# Side-chain edits at the interface of a minibinder and a DJ-1/PfpI domain-containing protein

The starting design is a helical minibinder of 70 residues that lays its second helix across a patch of loops and helices on its target, a DJ-1/PfpI domain-containing protein. All structures and outcomes here are computed predictions, and binding has not been measured.

Target sequence: MEKVCILLANGFETIEALTPLDYIRRVGGEKSAILVSTTGDLNVKSAQGVTVKADCLIDELDAETLTAIIIPGGLPGATSLRDNDQVINLIKIMYEDEKLVTAICAGPIVLEKAGILSGKNATSYPGFGDEMASAKYQNDRVVVDENIITARAPAIATDFALEIVKKIYGKKKFEEIKSNILYDI

Starting binder sequence: QEKRLPRDENGNPRPINLDDPEDRAALLAYFRRNEILPEQFDYIVEFLGRTYGKLDYDKALAVYDEYLAQ

In silico complex, binder last:
């Protein structure tokens, strides 16, 4: 049973969190992806002013049950996640257990803080690469390096989410969801 | 130029002093290296502020205007 955790702090980038939530739930059902608050409050406000109710607090997670973790961008969302020791520790556990770790936009700076990007190919929103100095920085829209997926910006949220679906559920499910959302028309 | 934004002896970001010619040159190189677009400037200044400590906006803008003039 696949269980994907999308970590939220106030100021998260709305479509970078909700696009992968939407796509993963389409494939794996409502419980396959959850919104997780890192703020101590289930209500989390996006950078665009949208308040979402998270499914749980980070304190309630059991890392062993997780398949993947998703770090959205946004300011101050991404910097809040970077500065949160619980977030950093969870990322380290996921990486050490060879599980899928993903980030988009400003979010990849959180992976750098966790120390998992050394020598890995990765991307981010332009201007954040200096805070990912250990990585082999790429300008591609989506970068996959084994169990690490990074992507550039809010407009790339669709491709980011599809790549995560492909990694978790395989090529057949990836092609099915692409067709269902009319990606290629 | 390959100047990096300033870090302390432990490798942690430290405040960018835009009255210091070396820190100013580092910020100029940063804008050039990352090809920061005008519409990205405010977002990047917020990011730098949350990482290195708040920048003097007018001085940062002066550095950015110098980058654009090149």

On binder helix 2, Tyr43 rests against target Leu75, Tyr125 and Phe128, and Phe47 against target Thr79, Phe128 and Glu131. Charged pairs flank this aromatic centre: binder Arg4 and Arg33 form salt bridges with target Asp130, and binder Arg7 with target Glu131. Throughout, residues numbered above 70 are the target's and the rest are the binder's. Each round edits the template, meaning the best design so far, and is compared with it.

## 1. Y30T

Tyr30, on binder helix 1, hydrogen-bonds to the backbone of target Gly127 and lies against Gly127 and Asp130. With threonine there, the modelled interface is essentially unchanged, and the template stays. Thr30 only grazes Asp130, but Asn34 gains a hydrogen bond to that aspartate and Phe47 reaches target Ile109, which may compensate for the missing ring.

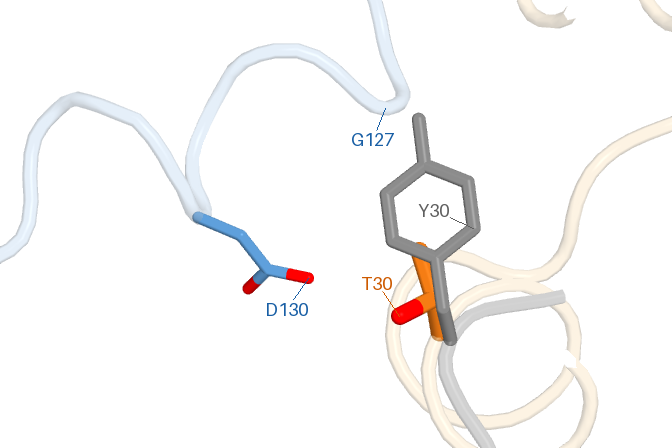
Y30T beside target Gly127 and Asp130, with the old side chain in gray, the new one in orange and target residues in blue. Dashes in these pictures mark polar contacts in a single prediction; the discussion ignores those that don't recur across predictions.

## 2. Q40E/Y52R

On helix 2, Gln40 touches target Tyr125, while Tyr52 contacts and hydrogen-bonds to Glu131. The modelled interface deteriorates, and both edits are dropped. Glu40 touches Tyr125 and Pro126, Phe47 reaches Ile109, and Arg52 forms a salt bridge with Glu131. However, Arg7 loses its own bridge to Glu131, and Thr51 its hydrogen bond to target Arg82. The new arginine may simply displace an existing partner.

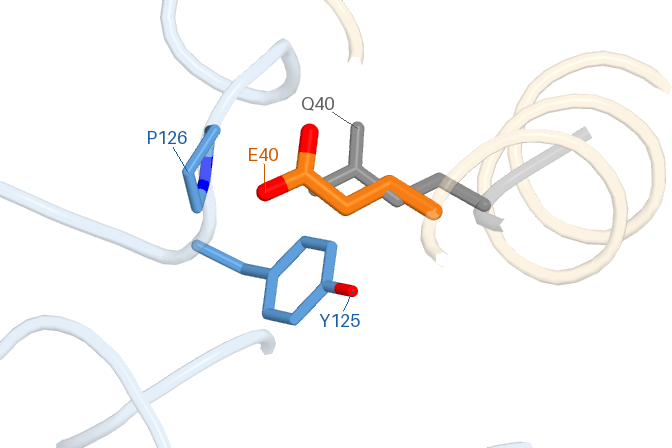
Q40E with target Tyr125 and Pro126.

## 3. E39G

Glu39, on helix 2, has no lasting contact with the target. Glycine here improves the modelled interface, and E39G enters the template. Gly39 makes no lasting contact either, so direct contacts do not explain the gain; a change in local backbone freedom is one possibility.

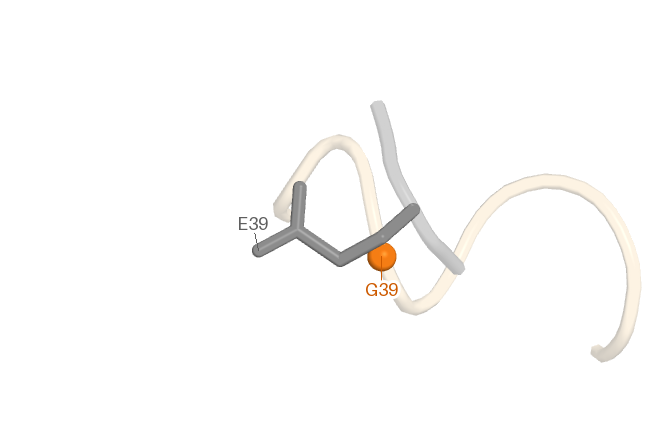
E39G, with no target residue near enough to draw.

## 4. R33N/R50F

Arg33, on helix 1, pairs with target Asp130. Arg50, on helix 2, lies against Pro76 and Thr79 and makes a backbone hydrogen bond to Arg82. Under these edits the modelled interface deteriorates, so neither is kept. Phe50 covers Leu75, Pro76 and Thr79 and Gln40 reaches Pro126, but the salt bridge and hydrogen bond disappear. The added nonpolar contact apparently fails to repay those polar losses.

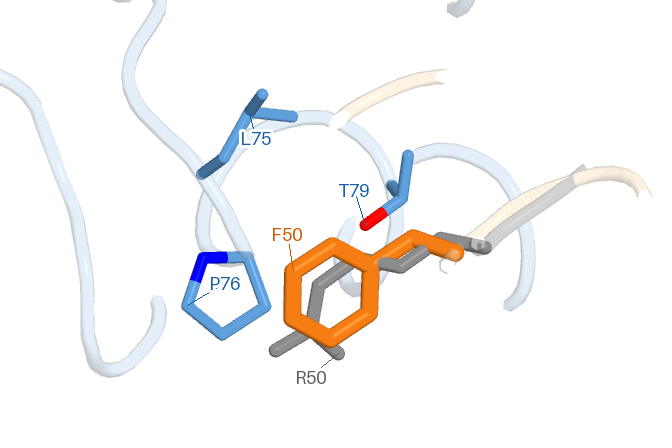
R50F with target Leu75, Pro76 and Thr79.

## 5. E46F/R50I

Glu46 touches target Leu75, one helical turn from where Arg50 meets Pro76, Thr79 and Arg82. The modelled interface deteriorates, leaving the template as it is. Phe46 still touches only Leu75, and Ile50 keeps Pro76 and Thr79 but lacks the bond to Arg82. Binder Ile44 also loses its contact with target Phe128. Greater hydrophobicity seems to buy little along this edge.

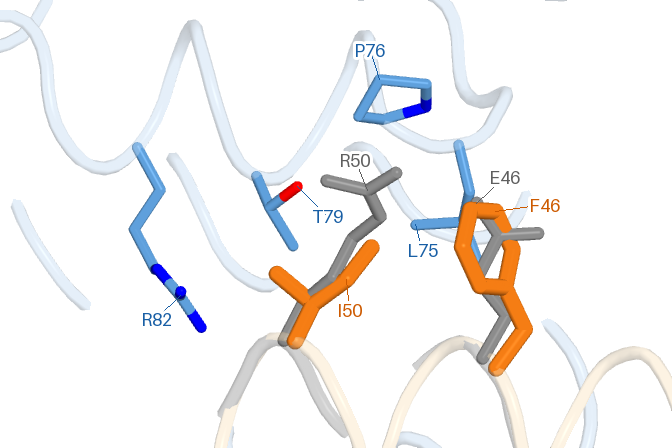
E46F/R50I with target Leu75, Pro76, Thr79 and Arg82.

## 6. E9A

Glu9 lies in the binder's N-terminal loop, without a stable target partner. Trimming it to alanine leaves the modelled interface much the same, and the edit is not adopted. Ala9 likewise has no partner, suggesting that this side chain matters little to the interface.

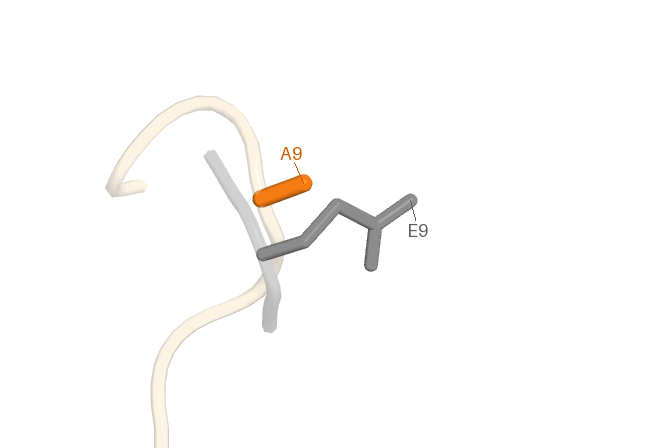
E9A, with no target residue within drawing range.

## 7. R7A/F47I

Arg7 reaches from the N-terminal loop to target Glu131, and Phe47 sits against Phe128 and Glu131. The modelled interface deteriorates sharply, and the pair is discarded. The binder can no longer be placed reliably, so new contacts cannot be described. Losing a salt bridge and a broad aromatic face together plausibly unseats it, although their shares cannot be separated.

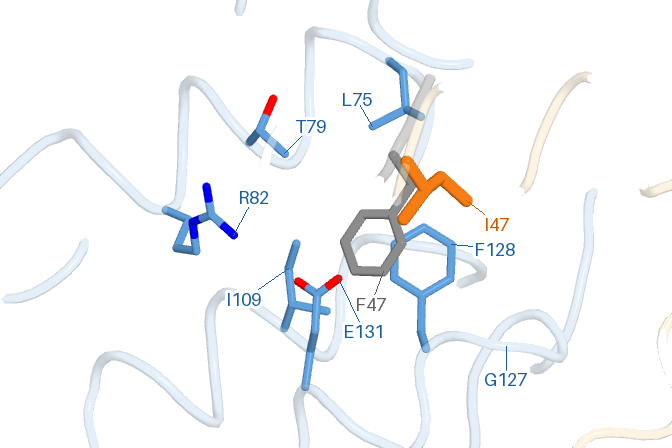
F47I with target Leu75, Thr79, Arg82, Ile109, Gly127, Phe128 and Glu131.

## 8. R7W

Here Arg7, the salt-bridge partner of target Glu131, is edited alone. With tryptophan the modelled interface deteriorates, and arginine stays. Trp7 finds no persistent contact. Because the edit is isolated, it suggests that the charge pair contributes something a large neutral ring cannot supply.

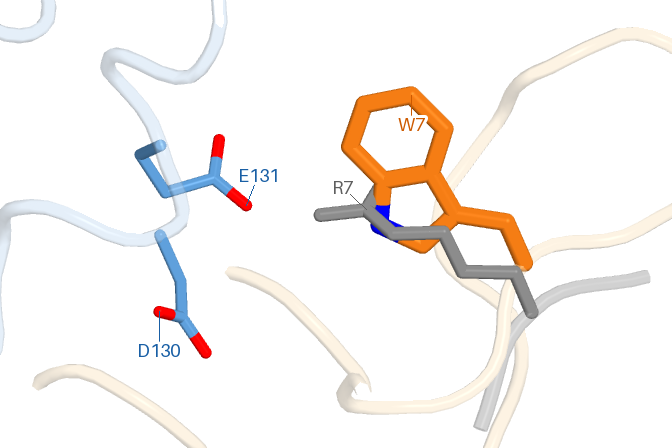
R7W with target Asp130 and Glu131.

## 9. E46Q/R50E

Glu46 leans on target Leu75, while Arg50 contacts Pro76 and Thr79 and bonds through its backbone to Arg82. The modelled interface improves, and both edits join E39G in the template. Those contacts all survive, and Glu50 adds contact with Leu75 and a hydrogen bond to Thr79. A carboxylate can accept a bond from threonine's hydroxyl and probably suits the neighbourhood of Arg82 better than another positive charge. Neutral Gln46 may avoid repelling Glu50, but neither edit can be credited alone.

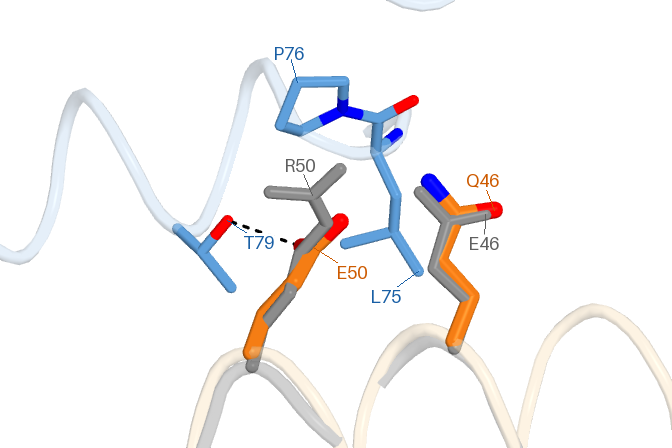
E46Q/R50E with target Leu75, Pro76 and Thr79.

## 10. L5I/N34I

Loop residue Leu5 brushes target Asp130, and Asn34 on helix 1 rests against Gly127. When both become isoleucine the modelled interface deteriorates, and the template is retained. Ile34 keeps the Gly127 contact, Ile5 has no regular partner, and Ile44 parts from Phe128. The branched side chains may shift the binder's seating, though the contacts give no firm explanation.

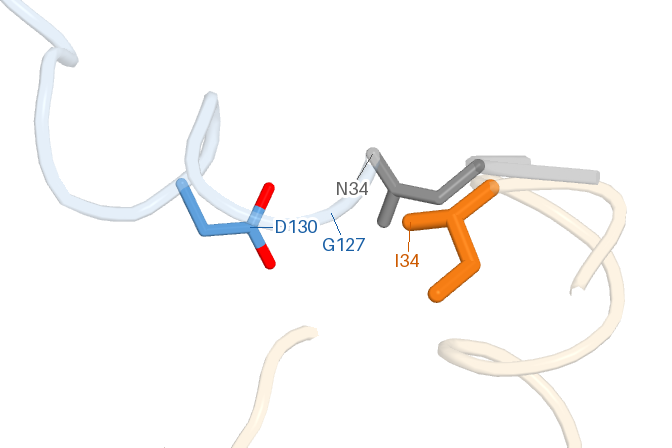
N34I with target Gly127 and Asp130.

## 11. Y43L/F47M

In the template, Tyr43 nestles among target Leu75, Cys105, Tyr125 and Phe128, beside Phe47 on Phe128 and Glu131. A large deterioration of the modelled interface follows, and both edits are rejected. Met47 keeps the same partners, but Leu43 no longer reaches Cys105 or Phe128. Aliphatic side chains probably fill this partly aromatic surface less completely than the rings do.

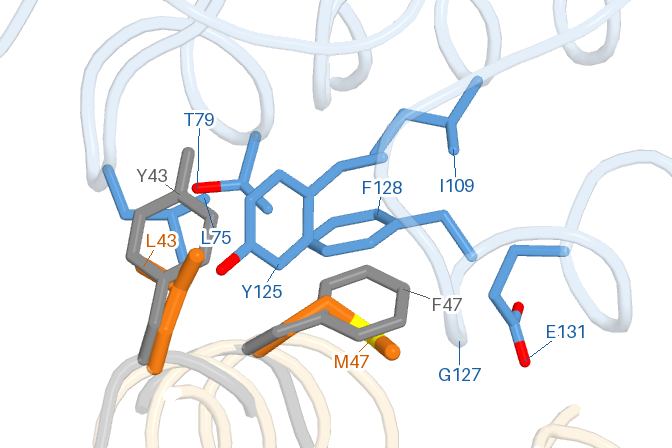
Y43L/F47M with target Leu75, Thr79, Ile109, Tyr125, Gly127, Phe128 and Glu131.

## 12. D58A

Asp58, on helix 3, does not consistently touch the target. The modelled interface holds about level with alanine, and the template keeps aspartate. Ala58 is equally uninvolved, as would be expected outside the contact face.

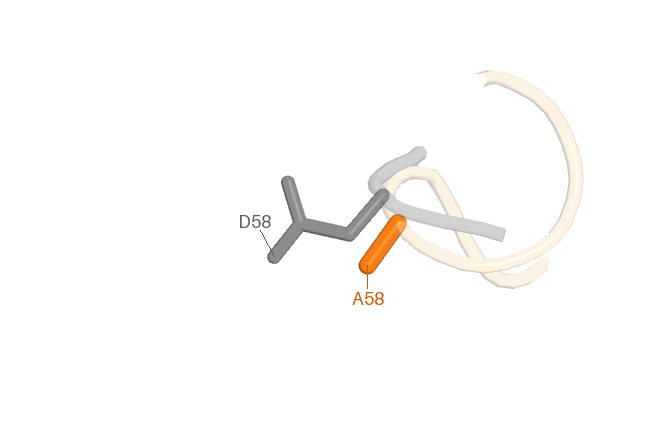
D58A, with no target residue close enough to appear.

## 13. L5K/Y30N

Leu5 lightly touches target Asp130, while Tyr30 covers Gly127 and Asp130 and bonds to the Gly127 backbone. The modelled interface deteriorates severely, so neither edit advances. Yet Lys5 contacts Asp130, Asn30 hydrogen-bonds to both Asp130 and the Gly127 backbone, and Phe47 reaches Ile109. These contacts do not explain the loss, and they show that extra hydrogen bonds need not mean a better prediction.

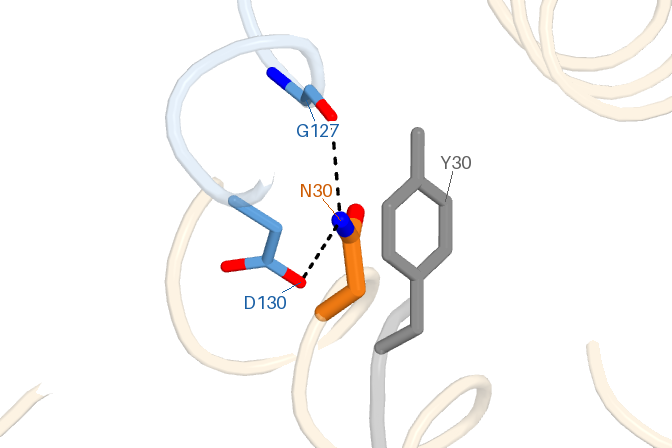
Y30N with target Gly127 and Asp130.

## 14. E22D

Glu22 sits on helix 1 without sustained target contact. Shortening it to aspartate makes no appreciable difference to the modelled interface, and the edit is set aside. Asp22 preserves the charge and also lacks a partner, which probably accounts for the tolerance.

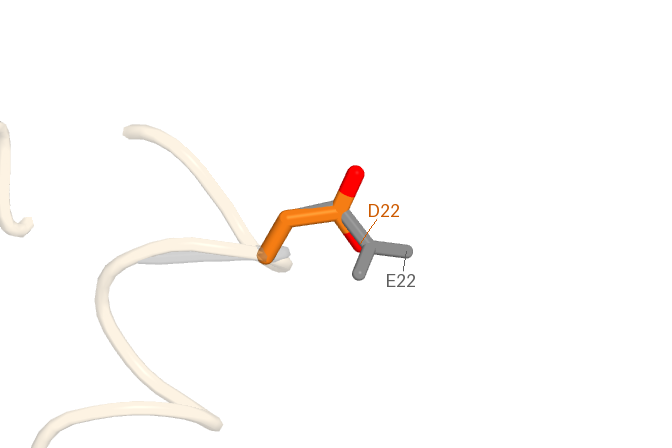
E22D, with no target residue near enough to show.

## 15. R4E/E50W

Loop residue Arg4 pairs with target Asp130. Glu50 contacts Leu75, Pro76 and Thr79, with hydrogen bonds to Thr79 and, through its backbone, Arg82. The modelled interface deteriorates, and the template stands. Glu4 loses the salt bridge, as expected of like charges. Trp50 keeps the backbone bond but gives up Leu75 and the hydrogen bond to Thr79, while Tyr52 no longer lies against Glu131. Either edit could be responsible.

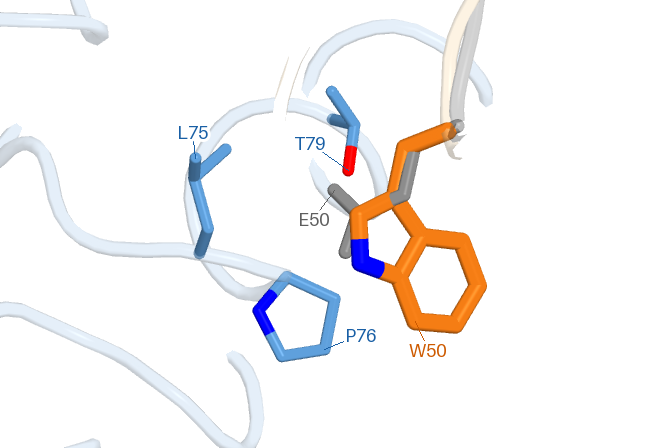
E50W with target Leu75, Pro76 and Thr79.

## 16. Y30W/F47Q

Tyr30 lies over target Gly127 and Asp130, and Phe47 over Phe128 and Glu131. With both replaced, the modelled interface deteriorates greatly, and the edits are dropped. The prediction yields no trustworthy arrangement of the complex. A polar amide is probably a poor partner for Phe128, although the bulk of Trp30 may also interfere.

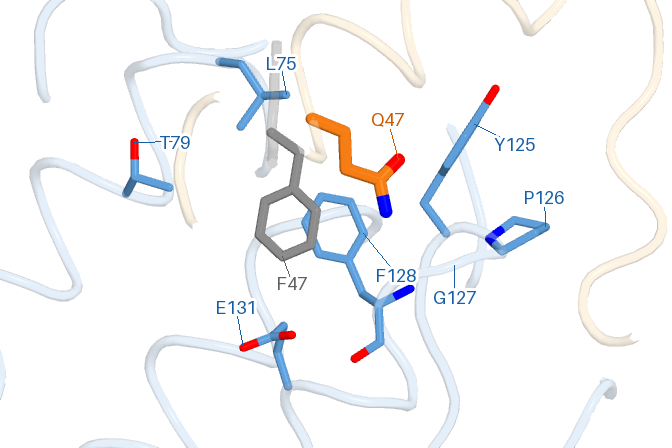
F47Q with target Leu75, Thr79, Tyr125, Pro126, Gly127, Phe128 and Glu131.

## 17. L5N/F47L

Leu5 skims target Asp130, while Phe47 presses on Phe128 and Glu131. The modelled interface deteriorates steeply, and neither edit is retained. Asn5 has no stable contact, Leu47 keeps only Phe128, and Tyr30 stops resting against Gly127. Even a hydrophobic substitute may be unable to match the ring's reach, though a cost at position 5 cannot be excluded.

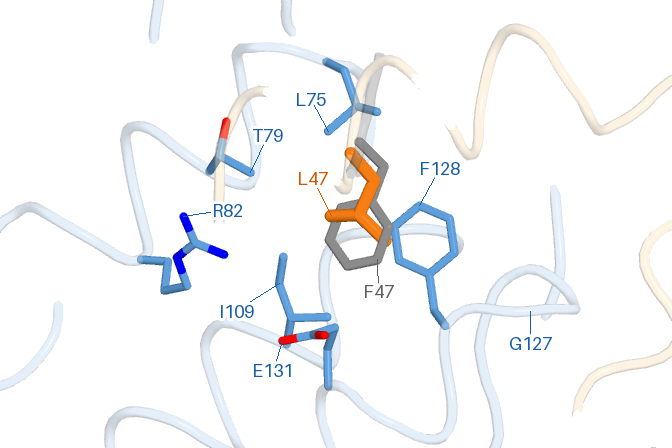
F47L with target Leu75, Thr79, Arg82, Ile109, Gly127, Phe128 and Glu131.

## 18. Y43F/I44V

Tyr43 contacts target Leu75, Cys105, Tyr125 and Phe128, and its neighbour Ile44 touches Phe128. The modelled interface improves, and both edits enter the template. Phe43 keeps all of tyrosine's partners, Val44 only grazes Tyr125 and Pro126, and Phe47 gains Ile109. Removing a hydroxyl may suit this largely nonpolar site, and the smaller valine may let the helix settle, but the two effects are not separated.

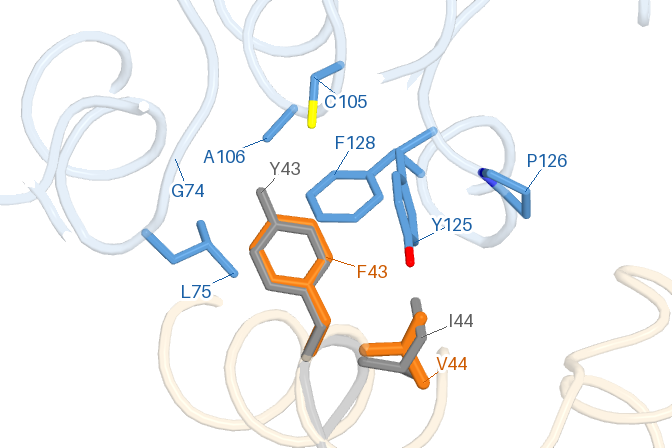
Y43F/I44V with target Gly74, Leu75, Cys105, Ala106, Tyr125, Pro126 and Phe128.

## The final design and what the target asks of a binder

The best design carries E39G/Y43F/I44V/E46Q/R50E. Its modelled interface is greatly improved over the start and is predicted with confidence.

Final binder sequence: QEKRLPRDENGNPRPINLDDPEDRAALLAYFRRNEILPGQFDFVVQFLGETYGKLDYDKALAVYDEYLAQ

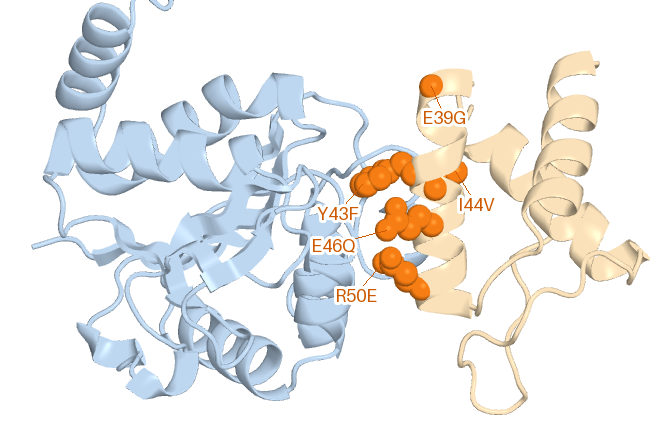
The whole final complex, with the target in pale blue, the binder in pale orange and side chains that differ from the start as orange spheres.

The predictions favor an aromatic centre on binder helix 2, with Phe43 against target Leu75, Cys105, Tyr125 and Phe128, and Phe47 against Ile109, Phe128 and Glu131. Every design lacking Phe47 fares far worse, though each carries a second edit. Nearby, they favor Val44 together with Phe43, glycine at 39, and Gln46 together with Glu50, which hydrogen-bonds to target Thr79.

At the target's acidic edge, the predictions favor keeping Arg7 opposite Glu131. Binder Arg33 and Asn34 engage Asp130, while Thr51 and Tyr52 hydrogen-bond to Arg82 and Glu131 respectively, though their individual worth is untested. Position 30 accepts tyrosine or threonine, and the edits at 9, 22 and 58 make little difference. On evidence drawn mostly from paired edits, the changes to avoid are removing the central rings, placing bulky hydrophobic residues at 50, replacing Leu5, and stripping away the arginines that face target Asp130 and Glu131.